# Editing a minibinder against a bacterial HD domain-containing protein

A phenylalanine projected from a helix in the middle of the binding site, offering a broad nonpolar ring among polar and aliphatic neighbors. It belonged to the target, a bacterial HD domain-containing protein, which was paired with variants of an 84-residue minibinder. All structures were predicted, and every change in binding was computed from them rather than measured.

Target sequence: MREAVLKVGTDRERVDFLAIYPWIDEIADRDMAASVLAVLDELWGQSRFATFDKIPTSGKIAYPNLPHTQCVVEMSLAIADAFTRYHGTVVDRDVLIAAAVLQDASKMVEYEPTDDGVRHTEIGKSYTHAFWCAHVALNHGLSAKVVHIILTHSPQAPRFPESLEGKILYYADQLDVIAIHGDRWIKQLMISK

Starting binder: MSKEMYRIIYAAVKQHYERFLKNPDDKAGSPVFAKMLEAVVMIMRNSDPDDIPEDVRKFVYEIREYVKKVFREKGWDKDFEDND

Two binder helices flanked that phenylalanine, F131. Helix 1 also reached the target's H135 and N139, while helix 2 lay across its Y127, L151 and R159. Each trial edited the working design, the best variant up to that point, and was compared with it.

## Trial 1: I43L

Leucine replaced I43, which rested in helix 2 against the target's Y127 and T128. The edit was predicted to diminish binding severely. No reliable bound arrangement emerged, so contacts could not explain the loss, although the site may depend on isoleucine's branching close to the backbone.

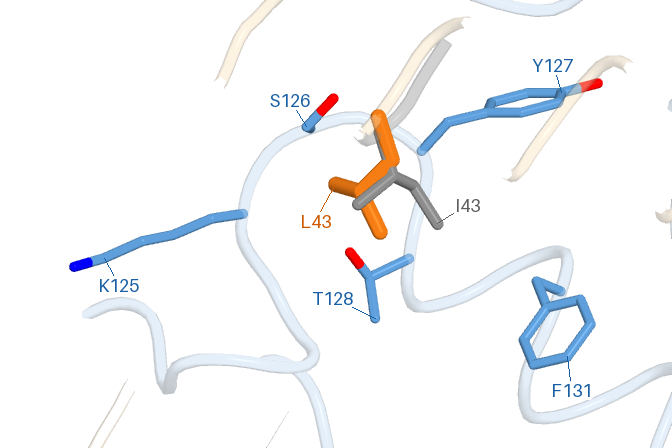
I43L overlaid on the earlier pose, with the old side chain gray, the new one orange, and target residues including Y127 and T128 blue. Throughout, dashed lines are the polar contacts of just the one model drawn; the discussion ignores those that don't recur across predictions.

## Trial 2: H16T

H16 in helix 1 hydrogen-bonded to the target's H135 and touched its L138. Threonine here was expected to hurt greatly. The variant could not be placed with confidence, but threonine was plausibly too short to reach histidine's partners.

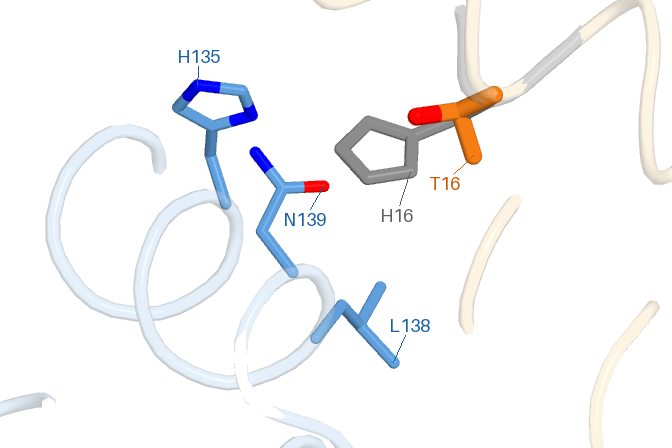
H16T overlaid on the earlier pose beside target H135, L138 and N139.

## Trial 3: I43H

The isoleucine beside target Y127 and T128 was next changed to histidine. This was computed to be highly unfavorable, and the binding geometry was uncertain. A flat, polar ring may, like leucine, have been a poor match for isoleucine's shape.

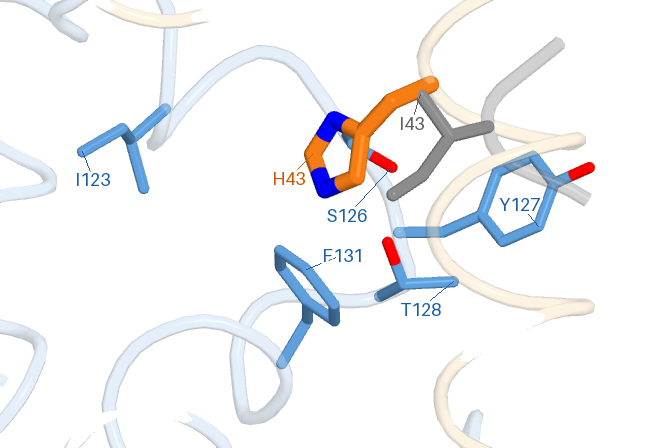
I43H near target Y127, T128 and F131.

## Trial 4: M5F/A12L

In helix 1, phenylalanine replaced M5, which touched target V5 and I123, and leucine replaced A12, which touched target F131 and H135. The variant was predicted to bind far more weakly. Added bulk may have disturbed the fit, but there was no trustworthy complex to inspect, and this trial could not separate the edits.

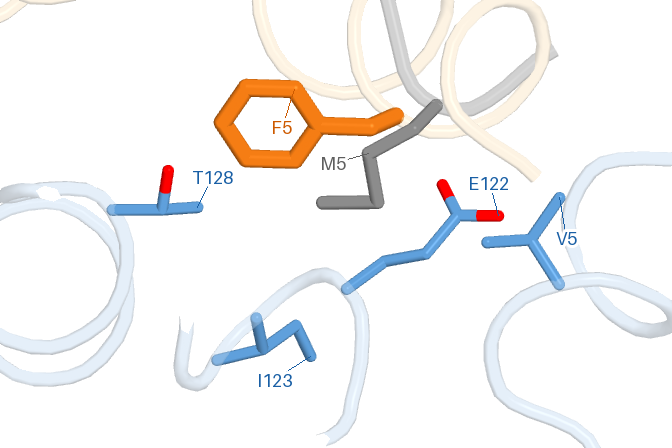
M5F overlaid on the earlier pose near target V5, E122 and I123.

## Trial 5: K35I

K35 in helix 2 lay against the target's H148 and R159, bringing its positive charge close to the arginine's. Changing it to isoleucine was predicted to boost binding greatly. I35 kept both neighbors and added target L151, suggesting that nonpolar packing had replaced charge repulsion. K35I entered the working design.

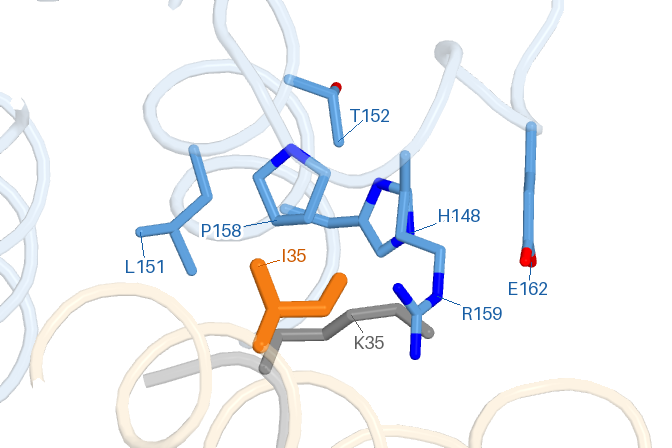
K35I among target H148, L151 and R159.

## Trial 6: H16L

Leucine took the place of H16, the partner of target H135 and L138. The edit was computed to be strongly unfavorable. No dependable pose was found, but leucine's side chain cannot form hydrogen bonds, so losing the link to H135 was a likely cause.

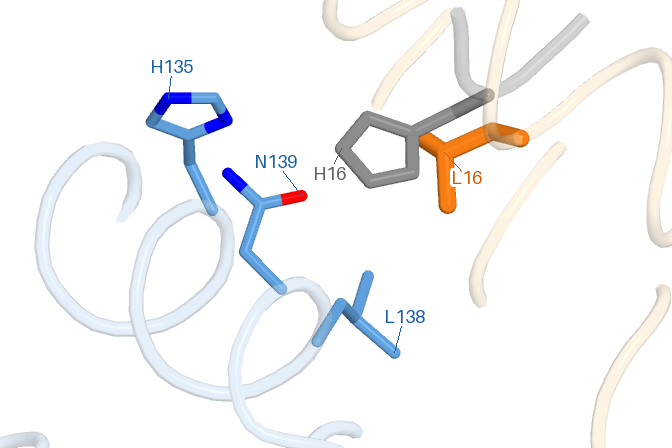
H16L beside target H135, L138 and N139.

## Trial 7: A39Y

A39 in helix 2 only grazed the target's Y127 and F131. With tyrosine there, the design was predicted to bind more tightly. The ring packed against target Y127, A130, F131, L151, A157 and P158, and Y39 hydrogen-bonded to the L151 backbone. Tyrosine apparently filled a hollow that alanine had left vacant, while finding a partner for its hydroxyl. Elsewhere, binder E4 gained a salt bridge to target R2. A39Y was carried forward.

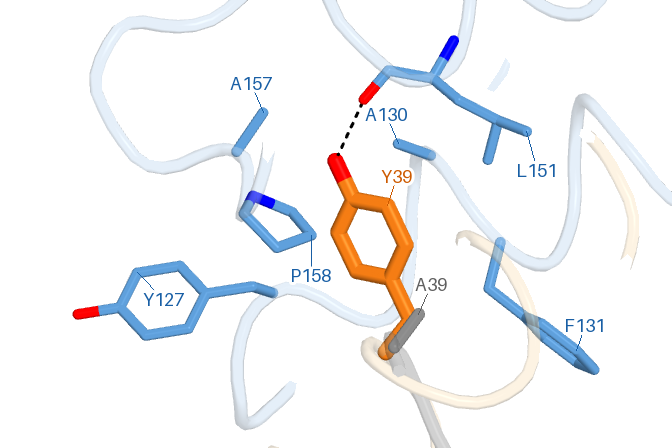
A39Y among target Y127, F131, L151 and P158.

## Trial 8: H16W

H16, still paired with target H135 and L138, became tryptophan. Predicted binding hardly changed, and histidine stayed. W16 preserved the hydrogen bond and packed against target H135, L138 and N139. Unlike threonine and leucine, both histidine and tryptophan carry a ring nitrogen, whose reach and bonding ability probably suited this position.

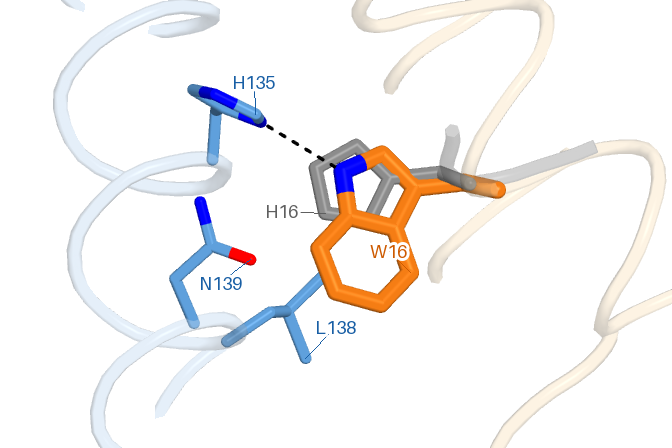
H16W beside target H135, L138 and N139.

## Trial 9: I9K/R19H

In helix 1, lysine replaced I9, which leaned on target F131, and histidine replaced R19, by then only brushing target L138 and N139. The pair was expected to hurt binding and was dropped. K9 met target T128 instead of F131, H19 had no lasting contact, and binder S2 lost its backbone hydrogen bond to target E122. Removing nonpolar cover from F131 may have mattered, though neither edit was tested alone.

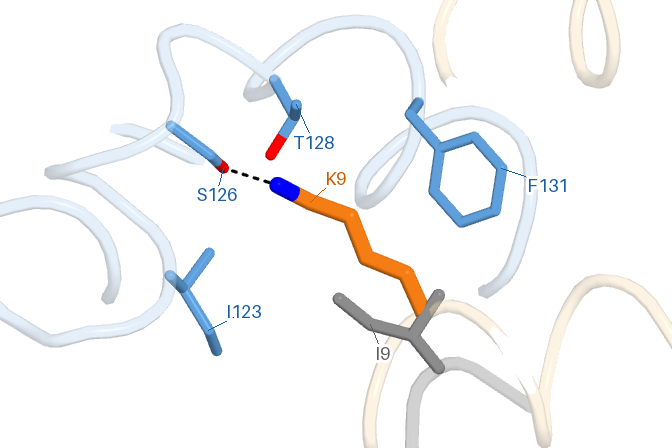
I9K near target T128 and F131.

## Trial 10: A12L

A12, against target F131 and H135, was now changed to leucine by itself. The edit was computed to be neutral and was not kept. L12 added target W132, but binder I9 lost F131, perhaps offsetting the gain. This tolerance cast suspicion on M5F or the combination in trial 4, although the working design had changed since then.

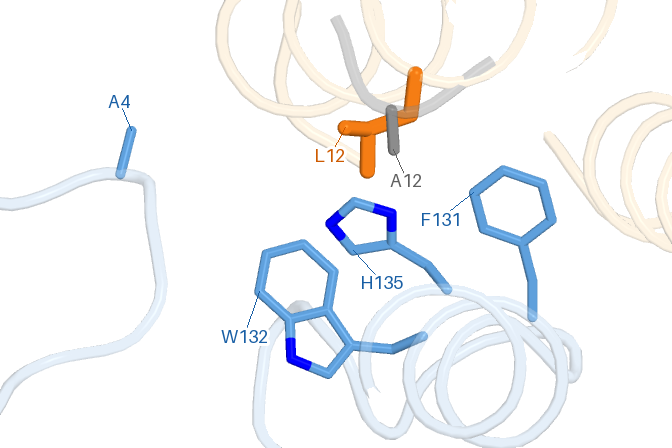
A12L beside target F131, W132 and H135.

## Trial 11: G29F/P31K

In helix 2, phenylalanine replaced G29, which skimmed target A144, and lysine replaced P31, which had no consistent target contact. Together they were expected to help binding. F29 packed against target L138, and K31 formed a salt bridge with target E162. Binder D79 also lost its proximity to the like-charged E162, along with a backbone hydrogen bond to target R159. Nonpolar burial and better charge pairing could each have contributed, and both edits joined the working design.

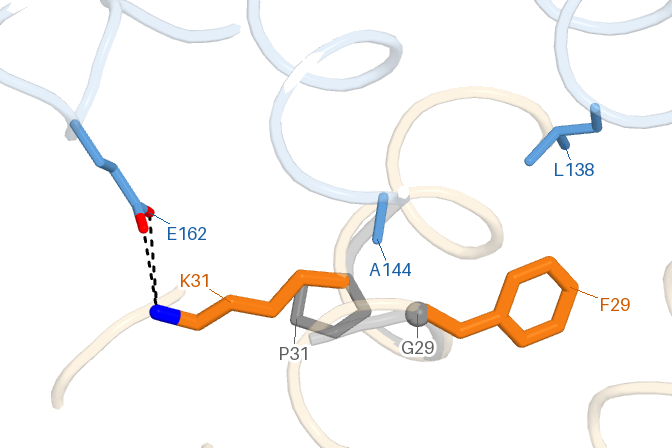
G29F/P31K with target L138, A144 and E162.

## Trial 12: V13L

V13 in helix 1, which touched target F131, was enlarged to leucine. Binding was predicted to hold steady, so valine remained. L13 met the same ring, suggesting that either aliphatic side chain sufficed.

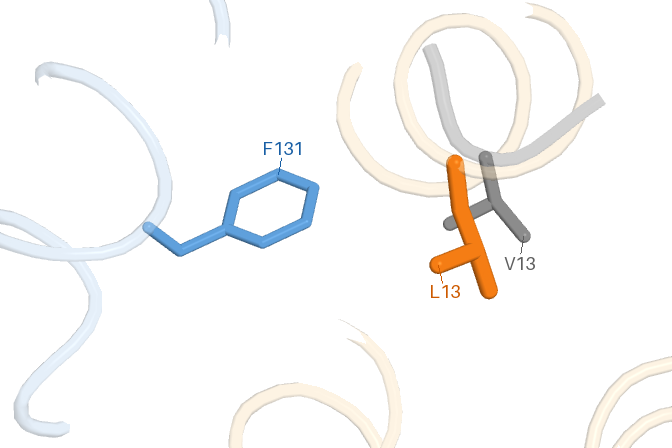
V13L beside target F131.

## Trial 13: N83D

Aspartate replaced N83, a residue in the binder's terminal loop that scarcely reached target R159. The computed effect was negligible, and the edit was set aside. D83 made no stable contact, and binder F80 lost its packing with R159. The tail may have been too mobile to hold a salt bridge.

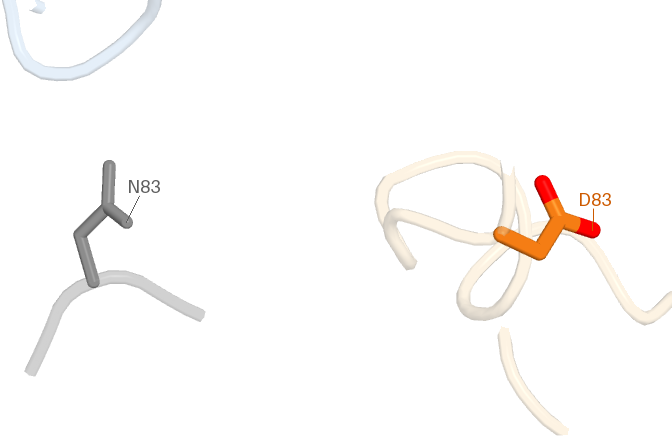
N83D with the old binder overlaid on the new pose and no target residue close enough to draw.

## Trial 14: I35L

I35, lying against target H148, L151 and R159, became leucine. The variant was predicted to bind about as tightly, and isoleucine was retained. L35 traded target H148 for P158, implying that nonpolar character mattered more here than exact branching.

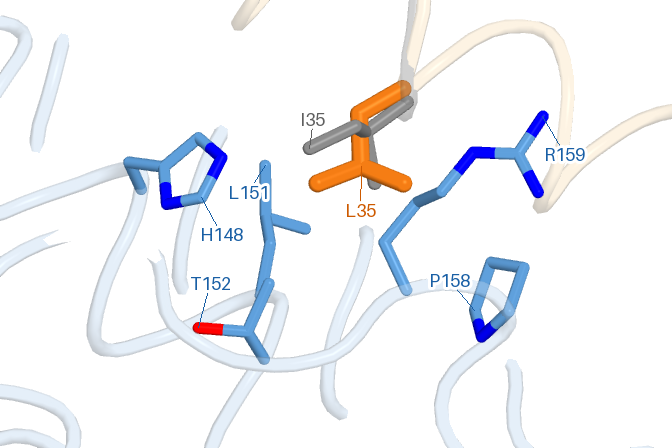
I35L among target H148, L151, P158 and R159.

## Trial 15: I8K

Lysine replaced I8, which rested in helix 1 on target W132. This was expected neither to help nor to hurt, and was not adopted. K8 still touched W132, probably because lysine's hydrocarbon stem can lie along an aromatic ring while its charge stays in water.

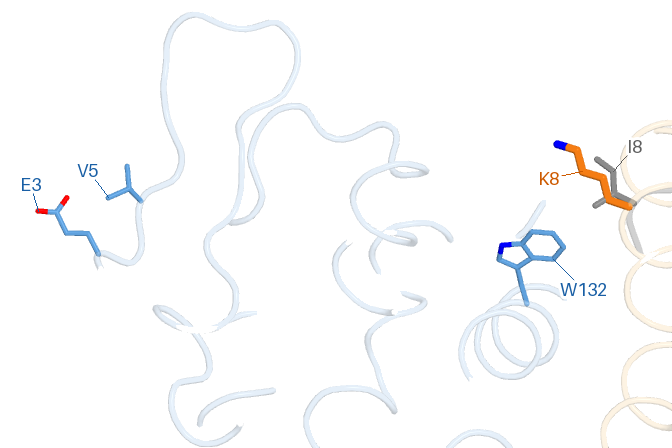
I8K near target E3, V5 and W132.

## Trial 16: A28R

A28 in helix 2, in glancing contact with target A144, became arginine. Predicted binding stayed level, leaving the working design unchanged. R28 made the same marginal contact and presumably extended mostly into solvent.

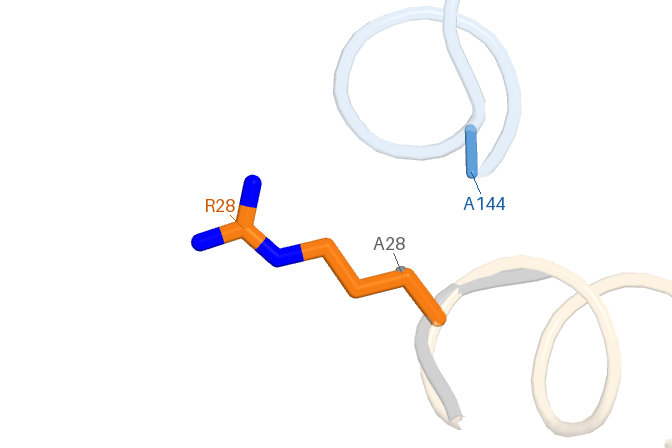
A28R near target A144.

## Trial 17: Q15K

Q15 in helix 1 hydrogen-bonded to target N139. Lysine in its place was computed to make little difference, so glutamine stayed. K15 bonded to and packed against N139, suggesting that either long hydrogen-bond donor could serve.

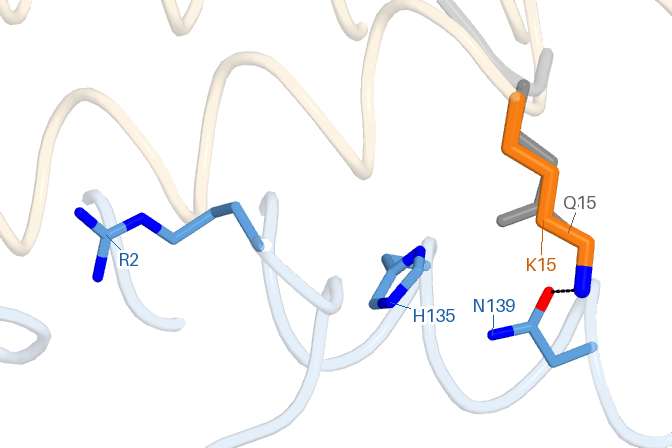
Q15K near target R2, H135 and N139.

## Trial 18: M36W

Tryptophan replaced M36 in helix 2, which nestled among target F131, A134, H135, L138 and L151. The variant was predicted to bind about equally well and was not kept. W36 gained a hydrogen bond to the F131 backbone but gave up A134 and L138, while binder A12 and V13 lost contact with F131. The gains and losses seemed to cancel.

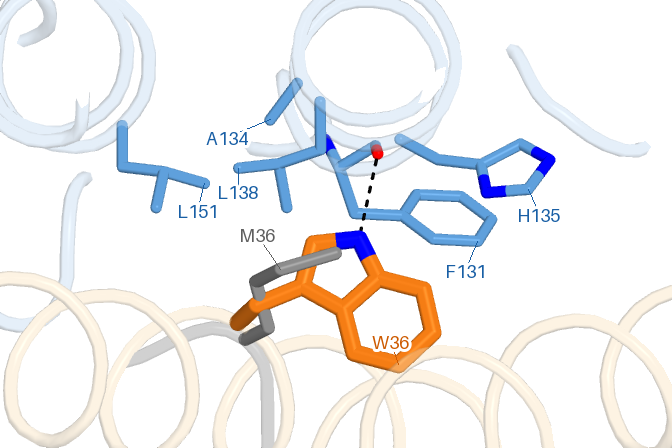
M36W among target F131, A134, H135, L138 and L151.

## The design with G29F/P31K/K35I/A39Y

The best design combined the edits of trials 5, 7 and 11, all in helix 2. Its interface was modelled with confidence, and it was predicted to bind far more tightly than the starting binder.

Final binder: MSKEMYRIIYAAVKQHYERFLKNPDDKAFSKVFAIMLEYVVMIMRNSDPDDIPEDVRKFVYEIREYVKKVFREKGWDKDFEDND

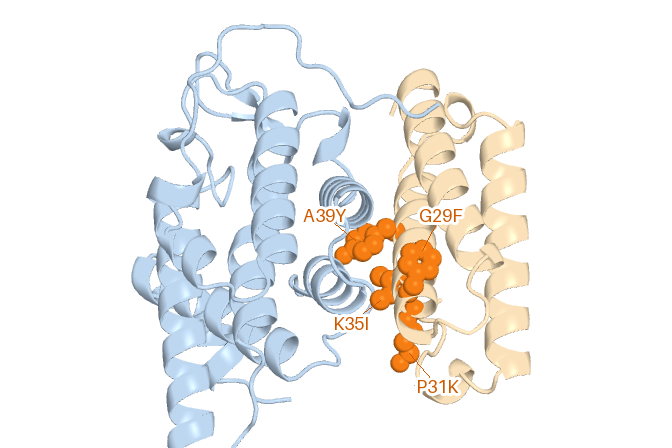
The final complex, with the target pale blue, the binder pale orange, and the side chains changed by G29F/P31K/K35I/A39Y as orange spheres.

## What the target wanted from a binder

The predictions favored nonpolar cover around target F131, supplied by binder positions 9, 12, 13, 36 and 40, with a tyrosine at 39 reaching the backbone of target L151. At binder position 35 they preferred isoleucine or leucine to a positive charge beside target R159. They also favored binder F29 and K31, tested only as a pair, facing target L138 and E162.

Among the polar contacts, binder position 16 fared best with a ring able to hydrogen-bond to target H135, while position 15 accepted glutamine or lysine opposite target N139. Charges added at binder positions 8, 28 and 83 brought no predicted benefit. The predictions argued against threonine or leucine at 16, against leucine or histidine in place of the isoleucine at 43 that met target T128, and against the pairs M5F/A12L and I9K/R19H.